Scientist: An aspartate on one of the target's helices sits right beside a patch of hydrophobic side chains. What is this protein, and what do we start from?

Colleague: It is a bacterial toxin 47 domain-containing protein from Gammaproteobacteria, possibly just one domain of it, and we start from a helical minibinder. Every structure and change in binding here is a prediction, with nothing measured.

Scientist: Then here is the target: MYLSENSNSKIDGVINETLSGKKNFTSSTTLTSDEALAAGLKFLGAGYKEIGKPGSGVYHSADGTKEFRIDSGSIGGAHAPGVPHVHFGVKNPETGKYISNNHVPYED

And the starting binder: SERLRRLRRRRDFLRAEYDRAARRYREVLRNGGGSPAARAELEALYRRARIEYLVNVRAMIAAYAELGREQQ

Computed backbone of the complex, before any changes:
């Protein structure tokens, strides 16, 4: 998939701010859905896996330290509409706790 | 790929449907108005639109992953 240099810069910025680490925050960057999915796959790297049942929308990197989510919680609650967003997480794989959990809005 | 282009066109339609349904339901929640039946109908439309949009965006992940493998 081809993306512009501006799109690639936004993707890298989101990945870098996620890796800088802090618990629960919301990116000031809004991505398109194409950019968000490309960023998710780039963040996860080779050998990523979907966690749980197929269609869960929760993905972990091969070493389990990175998480990308586009699950039901990422598009607003069933009872309180919200802004669609994806999550980029860095986890301690031994404890399961988030070191970083970045909420990134997407729109088209 | 043709699959990804089809999913993008459908994504655009489903996002518009989601935005509309979410706006209408949010307006009813904010105003505290509408009959119980009207709120239930708006909630059902919102929940359906939400699921359809989310399923389509998830399907785009698979299409992107397939493209990446085919290009390697």
């Amino acid at each position: 998939m081809y993306l512009s240099e501006n799109s690639n810069s936004k993707i890298d910025g989101v990945i870098n701010e996620t890796l800088s680490g802090k618990k629960n925050f919301t990116s000031s960057t809004t991505l398109t859905s194409d950019e968000a999915l490309a960023a998710g796959l780039k963040f996860l790297g080779a050998g990523y896996k979907e966690i749980g049942k197929p269609g869960s929308g929760v993905y972990h990197s091969a070493d389990g330290t990175k998480e990308f989510r586009i699950d039901s919680g990422s598009i607003g609650g069933a009872h309180a509409p919200g802004v669609p967003h994806v999550h980029f997480g860095v986890k301690n794989p031994e404890t399961g706790k988030y070191i970083s959990n970045n909420h990134v809005p997407y729109e088209d | 790929s043709e699959r990804l282009r089809r999913l993008r066109r459908r994504r655009d339609f489903l996002r518009a449907e989601y935005d509309r349904a979410a706006r209408r339901y949010r307006e009813v929640l904010r105003n505290g108005g509408g009959s119980p039946a009207a709120r239930a109908e708006l909630e059902a439309l919102y929940r359906r639109a939400r699921i359809e949009y989310l399923v389509n965006v998830r399907a785009m992940i698979a299409a992107y992953a397939e493209l990446g493998r085919e290009q390697q």

What about V to L at position 57, in the binder's second helix? The valine rests against target L37 and I70.

Colleague: That is computed to be strongly favorable, and this variant becomes the parent. Leucine keeps I70 and trades L37 for target Y106, so its longer reach probably suits this hydrophobic patch. Elsewhere, binder A65 meets target L41, while Y53 leaves target P84 and R58 loses its hydrogen bond to the backbone of target S56.

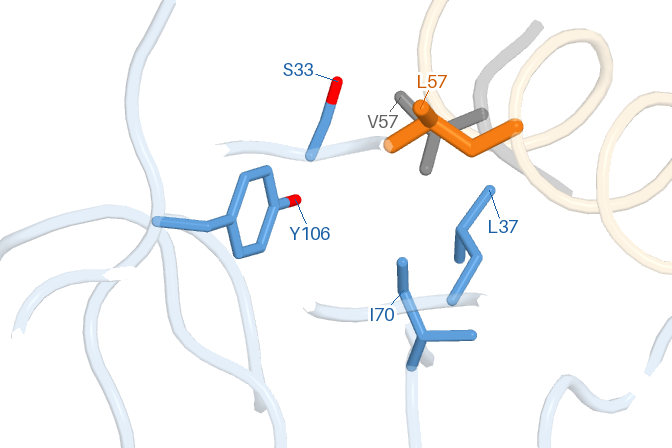
V to L at position 57 with target L37, I70 and Y106, showing the old side chain in gray, the new in orange and the target in blue. Throughout, dashed lines are the polar contacts of just the one model drawn; a bond that most other predictions lack is treated as absent in the text.

Scientist: In the first helix, R11 hydrogen-bonds to target S33 and forms salt bridges with D34, that aspartate, and D108. What does R to S at position 11 do?

Colleague: It is computed to be strongly unfavorable. Serine makes no lasting contact, and binder D12 now lies near target D108, a like charge. Removing the positive charge probably leaves those acids uncompensated.

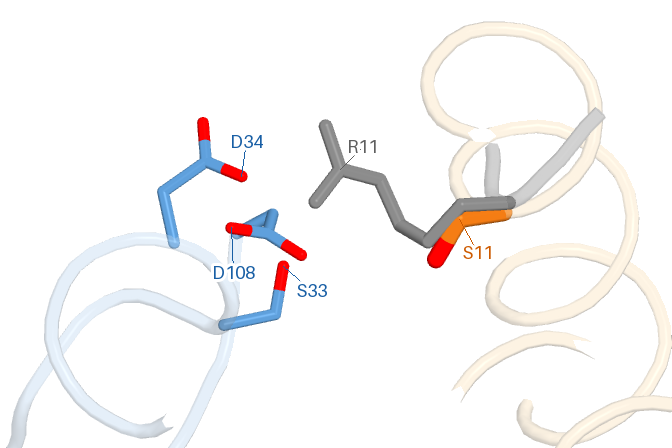
R to S at position 11, with target S33, D34 and D108.

Scientist: And Y to F at position 64? This second-helix tyrosine lies against target M1, D34 and L37, and hydrogen-bonds to D34.

Colleague: The change is computed to be neutral, so the parent stays. Phenylalanine touches the same residues without the hydrogen bond, suggesting that the hydroxyl adds little.

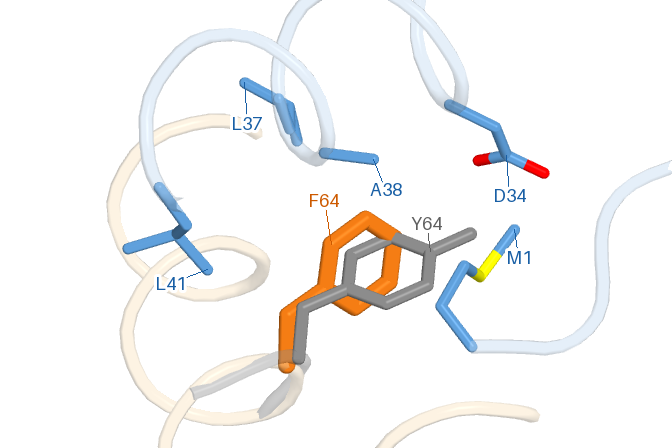
Y to F at position 64, with target M1, D34 and L37.

Scientist: How does R to L at position 11 fare, in place of the arginine's links to target S33, D34 and D108?

Colleague: The computed effect is very unfavorable. Leucine only grazes S33, and although binder L57 picks up target L37, the salt bridges are gone. A hydrocarbon side chain seems a poor match for this acidic spot.

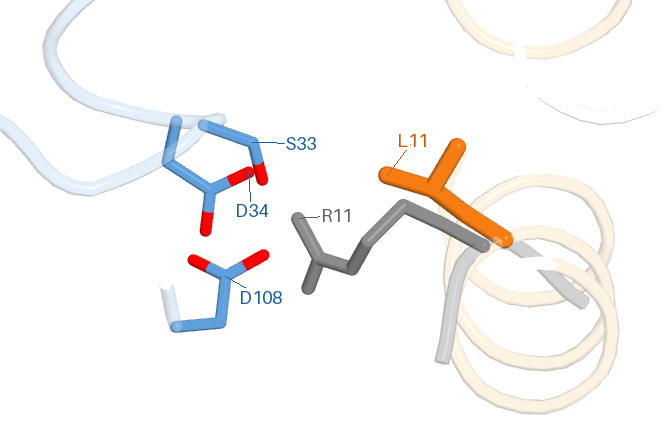
R to L at position 11, with target S33, D34 and D108.

Scientist: Y18, in the first helix, lies against the target loop residues I75 and P84. What happens with Y to R at position 18?

Colleague: Predicted binding hardly moves. Arginine just brushes target P84 and Y106. Binder R47 takes up I75, R15 meets D108 and I61 meets F68, while Y64 stops packing against D34. These shifts may offset the loss of the ring.

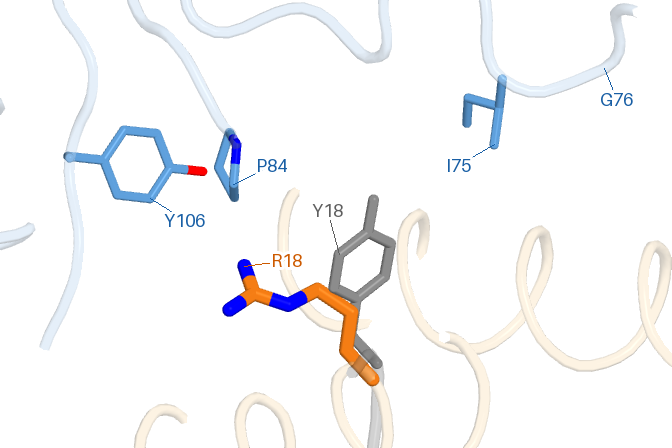
Y to R at position 18, with target I75, P84 and Y106.

Scientist: What about R to K at position 58? From the second helix, the arginine hydrogen-bonds to the backbone of target G55 and I70 and lies along G55 and G57.

Colleague: That one is computed to be neutral. Lysine loses the bond to I70 but keeps the bond to G55 and touches both glycines. A long, positive side chain of either kind apparently suits this loop's exposed backbone.

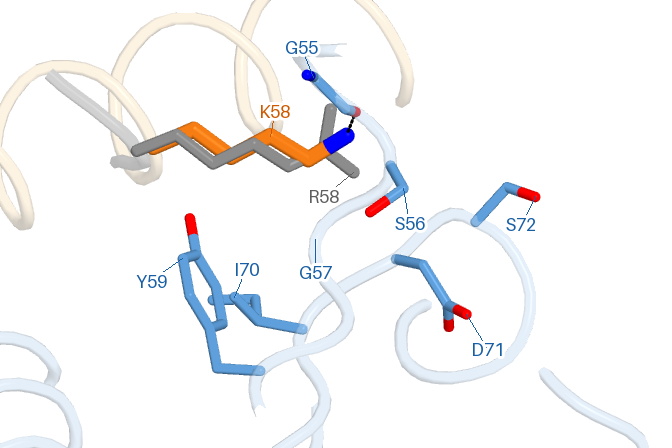
R to K at position 58, with target G55, G57 and I70.

Scientist: Take Y to A at position 64, removing the ring that touches target M1, D34 and L37.

Colleague: There is no clear computed difference from the parent. Alanine makes only glancing contact with target M1 and L41, so the ring, for all it touches, seems dispensable.

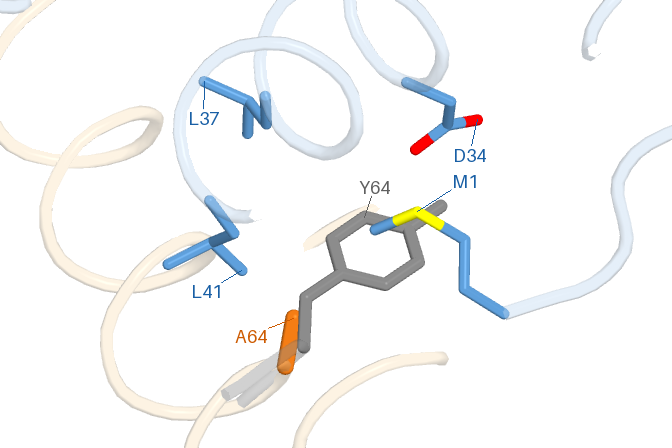
Y to A at position 64, with target M1, D34, L37 and L41.

Scientist: R15, in the first helix, rests on target P84. How about R to W at position 15?

Colleague: It comes out neutral in the predictions. Tryptophan covers target P84, E107 and D108, and binder L57 and I61 gain L37 and F68, respectively. But R11 packs less against D108, Y18 leaves I75, and R58 loses its backbone bond to I70. Gains and losses may simply cancel.

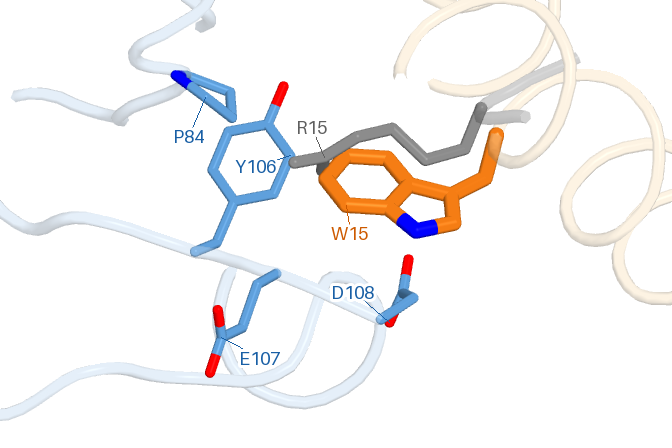
R to W at position 15, with target P84, E107 and D108.

Scientist: And L to I at position 67? That leucine, near the end of the second helix, has no persistent target contact.

Colleague: Computed binding is essentially unchanged. Isoleucine also stays clear of the target, which probably explains it.

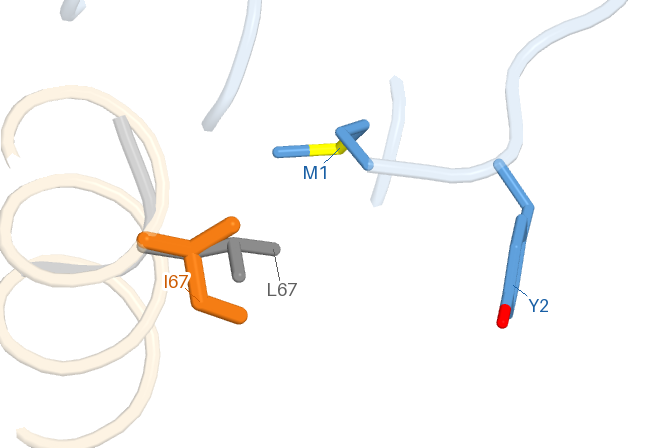
L to I at position 67, with target M1 and Y2.

Scientist: Consider R to N at position 11, where the arginine engages target S33, D34 and D108.

Colleague: This variant is computed to be highly unfavorable. Asparagine does hydrogen-bond to S33 and D108, and binder Y53 regains target P84, but a neutral amide cannot form salt bridges. Polarity alone looks insufficient; the site probably needs arginine's charge, its reach, or both.

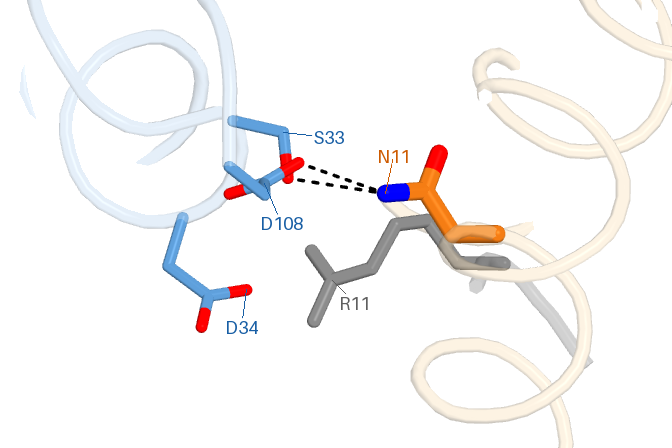
R to N at position 11, with target S33, D34 and D108.

Scientist: What does R to F at position 11 give, with a ring replacing the arginine's bonds to target S33, D34 and D108?

Colleague: A strongly unfavorable computed result. The binder's placement is too uncertain to describe new contacts, though an uncharged ring has no way to replace the salt bridges.

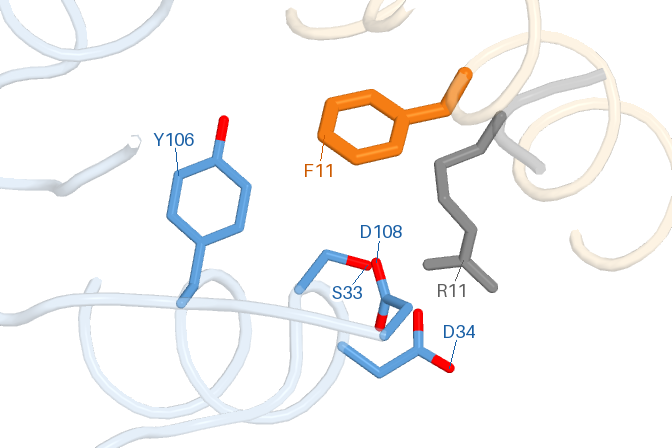
R to F at position 11, with target S33, D34 and D108.

Scientist: How about V in place of the tyrosine that touches target M1, D34 and L37, so Y to V at position 64?

Colleague: It is computed to be neutral. Valine sits against target M1 and L41. Elsewhere, binder Y25 and R26 take over target I75 from Y18 and R50, and R26 hydrogen-bonds to the backbone of G82. With phenylalanine, alanine and valine all tolerated, position 64 appears undemanding.

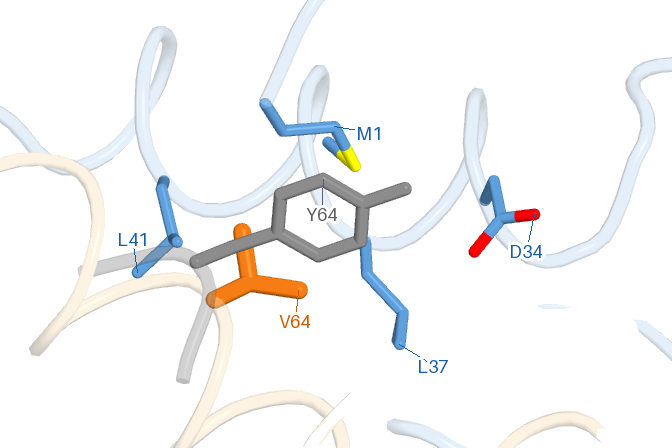
Y to V at position 64, with target M1, D34, L37 and L41.

Scientist: And R to W at position 11, again starting from the arginine's contacts with target S33, D34 and D108?

Colleague: By a wide margin, that is computed to be unfavorable. No reliable bound arrangement emerges, so there are no contacts to interpret. Tryptophan is large and can donate a hydrogen bond, but it lacks a positive charge, as does every other replacement tried here.

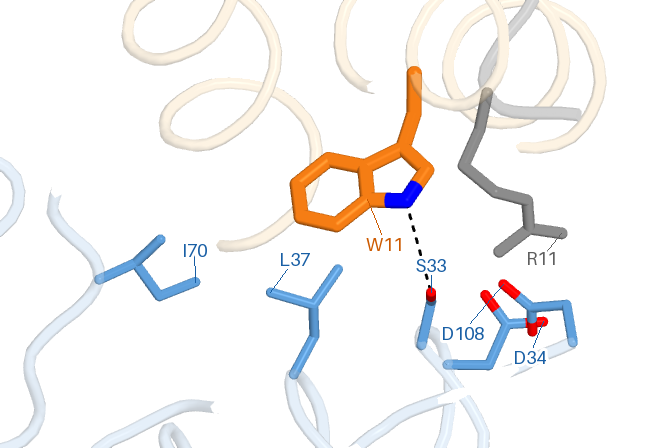
R to W at position 11, with target S33, D34 and D108.

Scientist: I61, in the second helix, touches target L37, L41 and Y59. What about I to F at position 61?

Colleague: The change is computed to be clearly favorable, and the variant is the new parent. Phenylalanine keeps those contacts and adds target G40, L44, Y48, F68 and I70. The ring probably fills a hydrophobic pocket, between a target helix and its strands, that isoleucine only partly occupies.

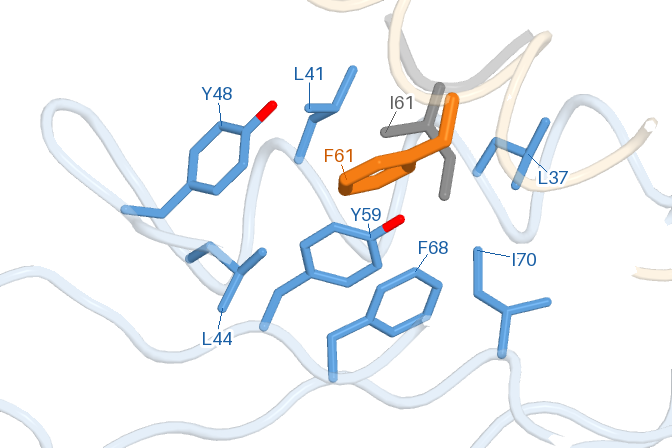
I to F at position 61, with target L37, L41, L44, Y48, Y59, F68 and I70.

Scientist: Y25, in the first helix, lies against target P81. What does Y to F at position 25 do?

Colleague: Against the new parent, it is computed to be neutral. Phenylalanine rests on the same proline, so that contact seems not to need the hydroxyl.

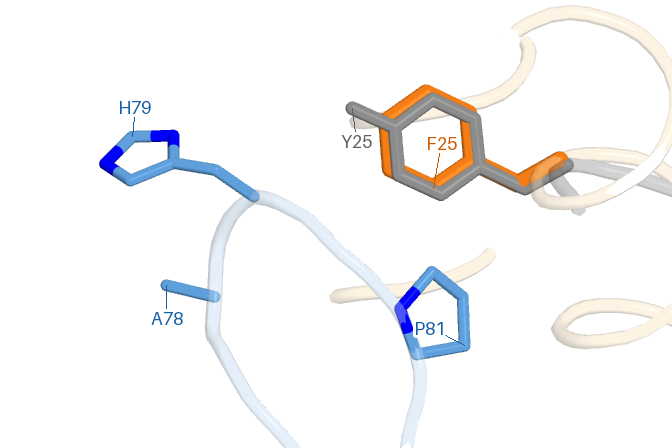
Y to F at position 25, with target A78, H79 and P81.

Scientist: And R to G at position 26, next door, where the arginine only skims target P81?

Colleague: Predicted binding stays about level. Glycine is just as marginal against P81. It tends to loosen helices, but there is apparently little interface here to lose.

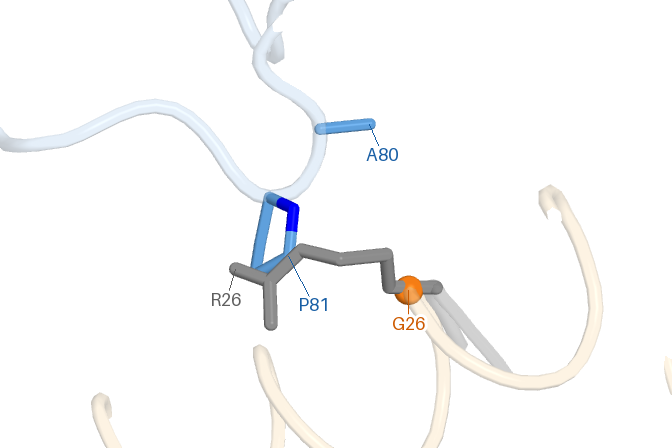
R to G at position 26, with target A80 and P81.

Scientist: Which design is best overall?

Colleague: The one carrying V to L at position 57 and I to F at position 61. Together they are computed to be strongly favorable relative to the start, and the predicted interface is confident.

Its sequence is: SERLRRLRRRRDFLRAEYDRAARRYREVLRNGGGSPAARAELEALYRRARIEYLVNLRAMFAAYAELGREQQ

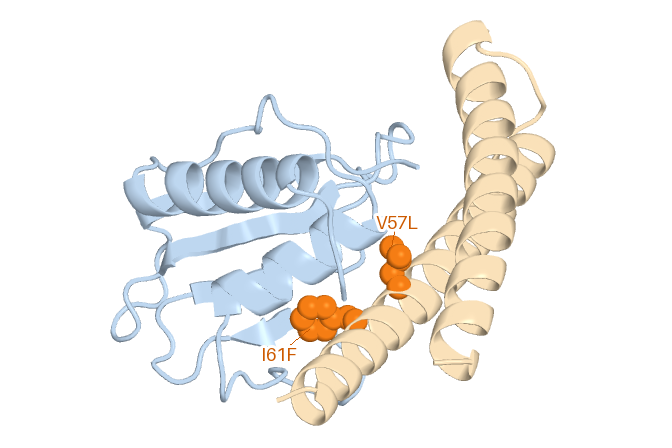
The final complex, with the target in pale blue, the binder in pale orange and the side chains that differ from the start as orange spheres.

Scientist: So what does this target want from a binder?

Colleague: The predictions favor a charged anchor beside a well-filled hydrophobic patch. The anchor is arginine at binder position 11, bridging target D34 and D108 and hydrogen-bonding to S33. On the hydrophobic side, they favor leucine over valine at 57, reaching target I70 and Y106, and phenylalanine over isoleucine at 61, in the pocket lined by L37, L41, L44, Y48, Y59, F68 and I70.

Binder positions 15, 18, 25, 26, 58, 64 and 67 tolerate the changes tried, without predicted gain, so touching more of the target is not always an advantage. The things to avoid are returning to the smaller, beta-branched side chains at 57 and 61 and, above all, putting an uncharged residue at 11, whether small, polar, aliphatic or aromatic.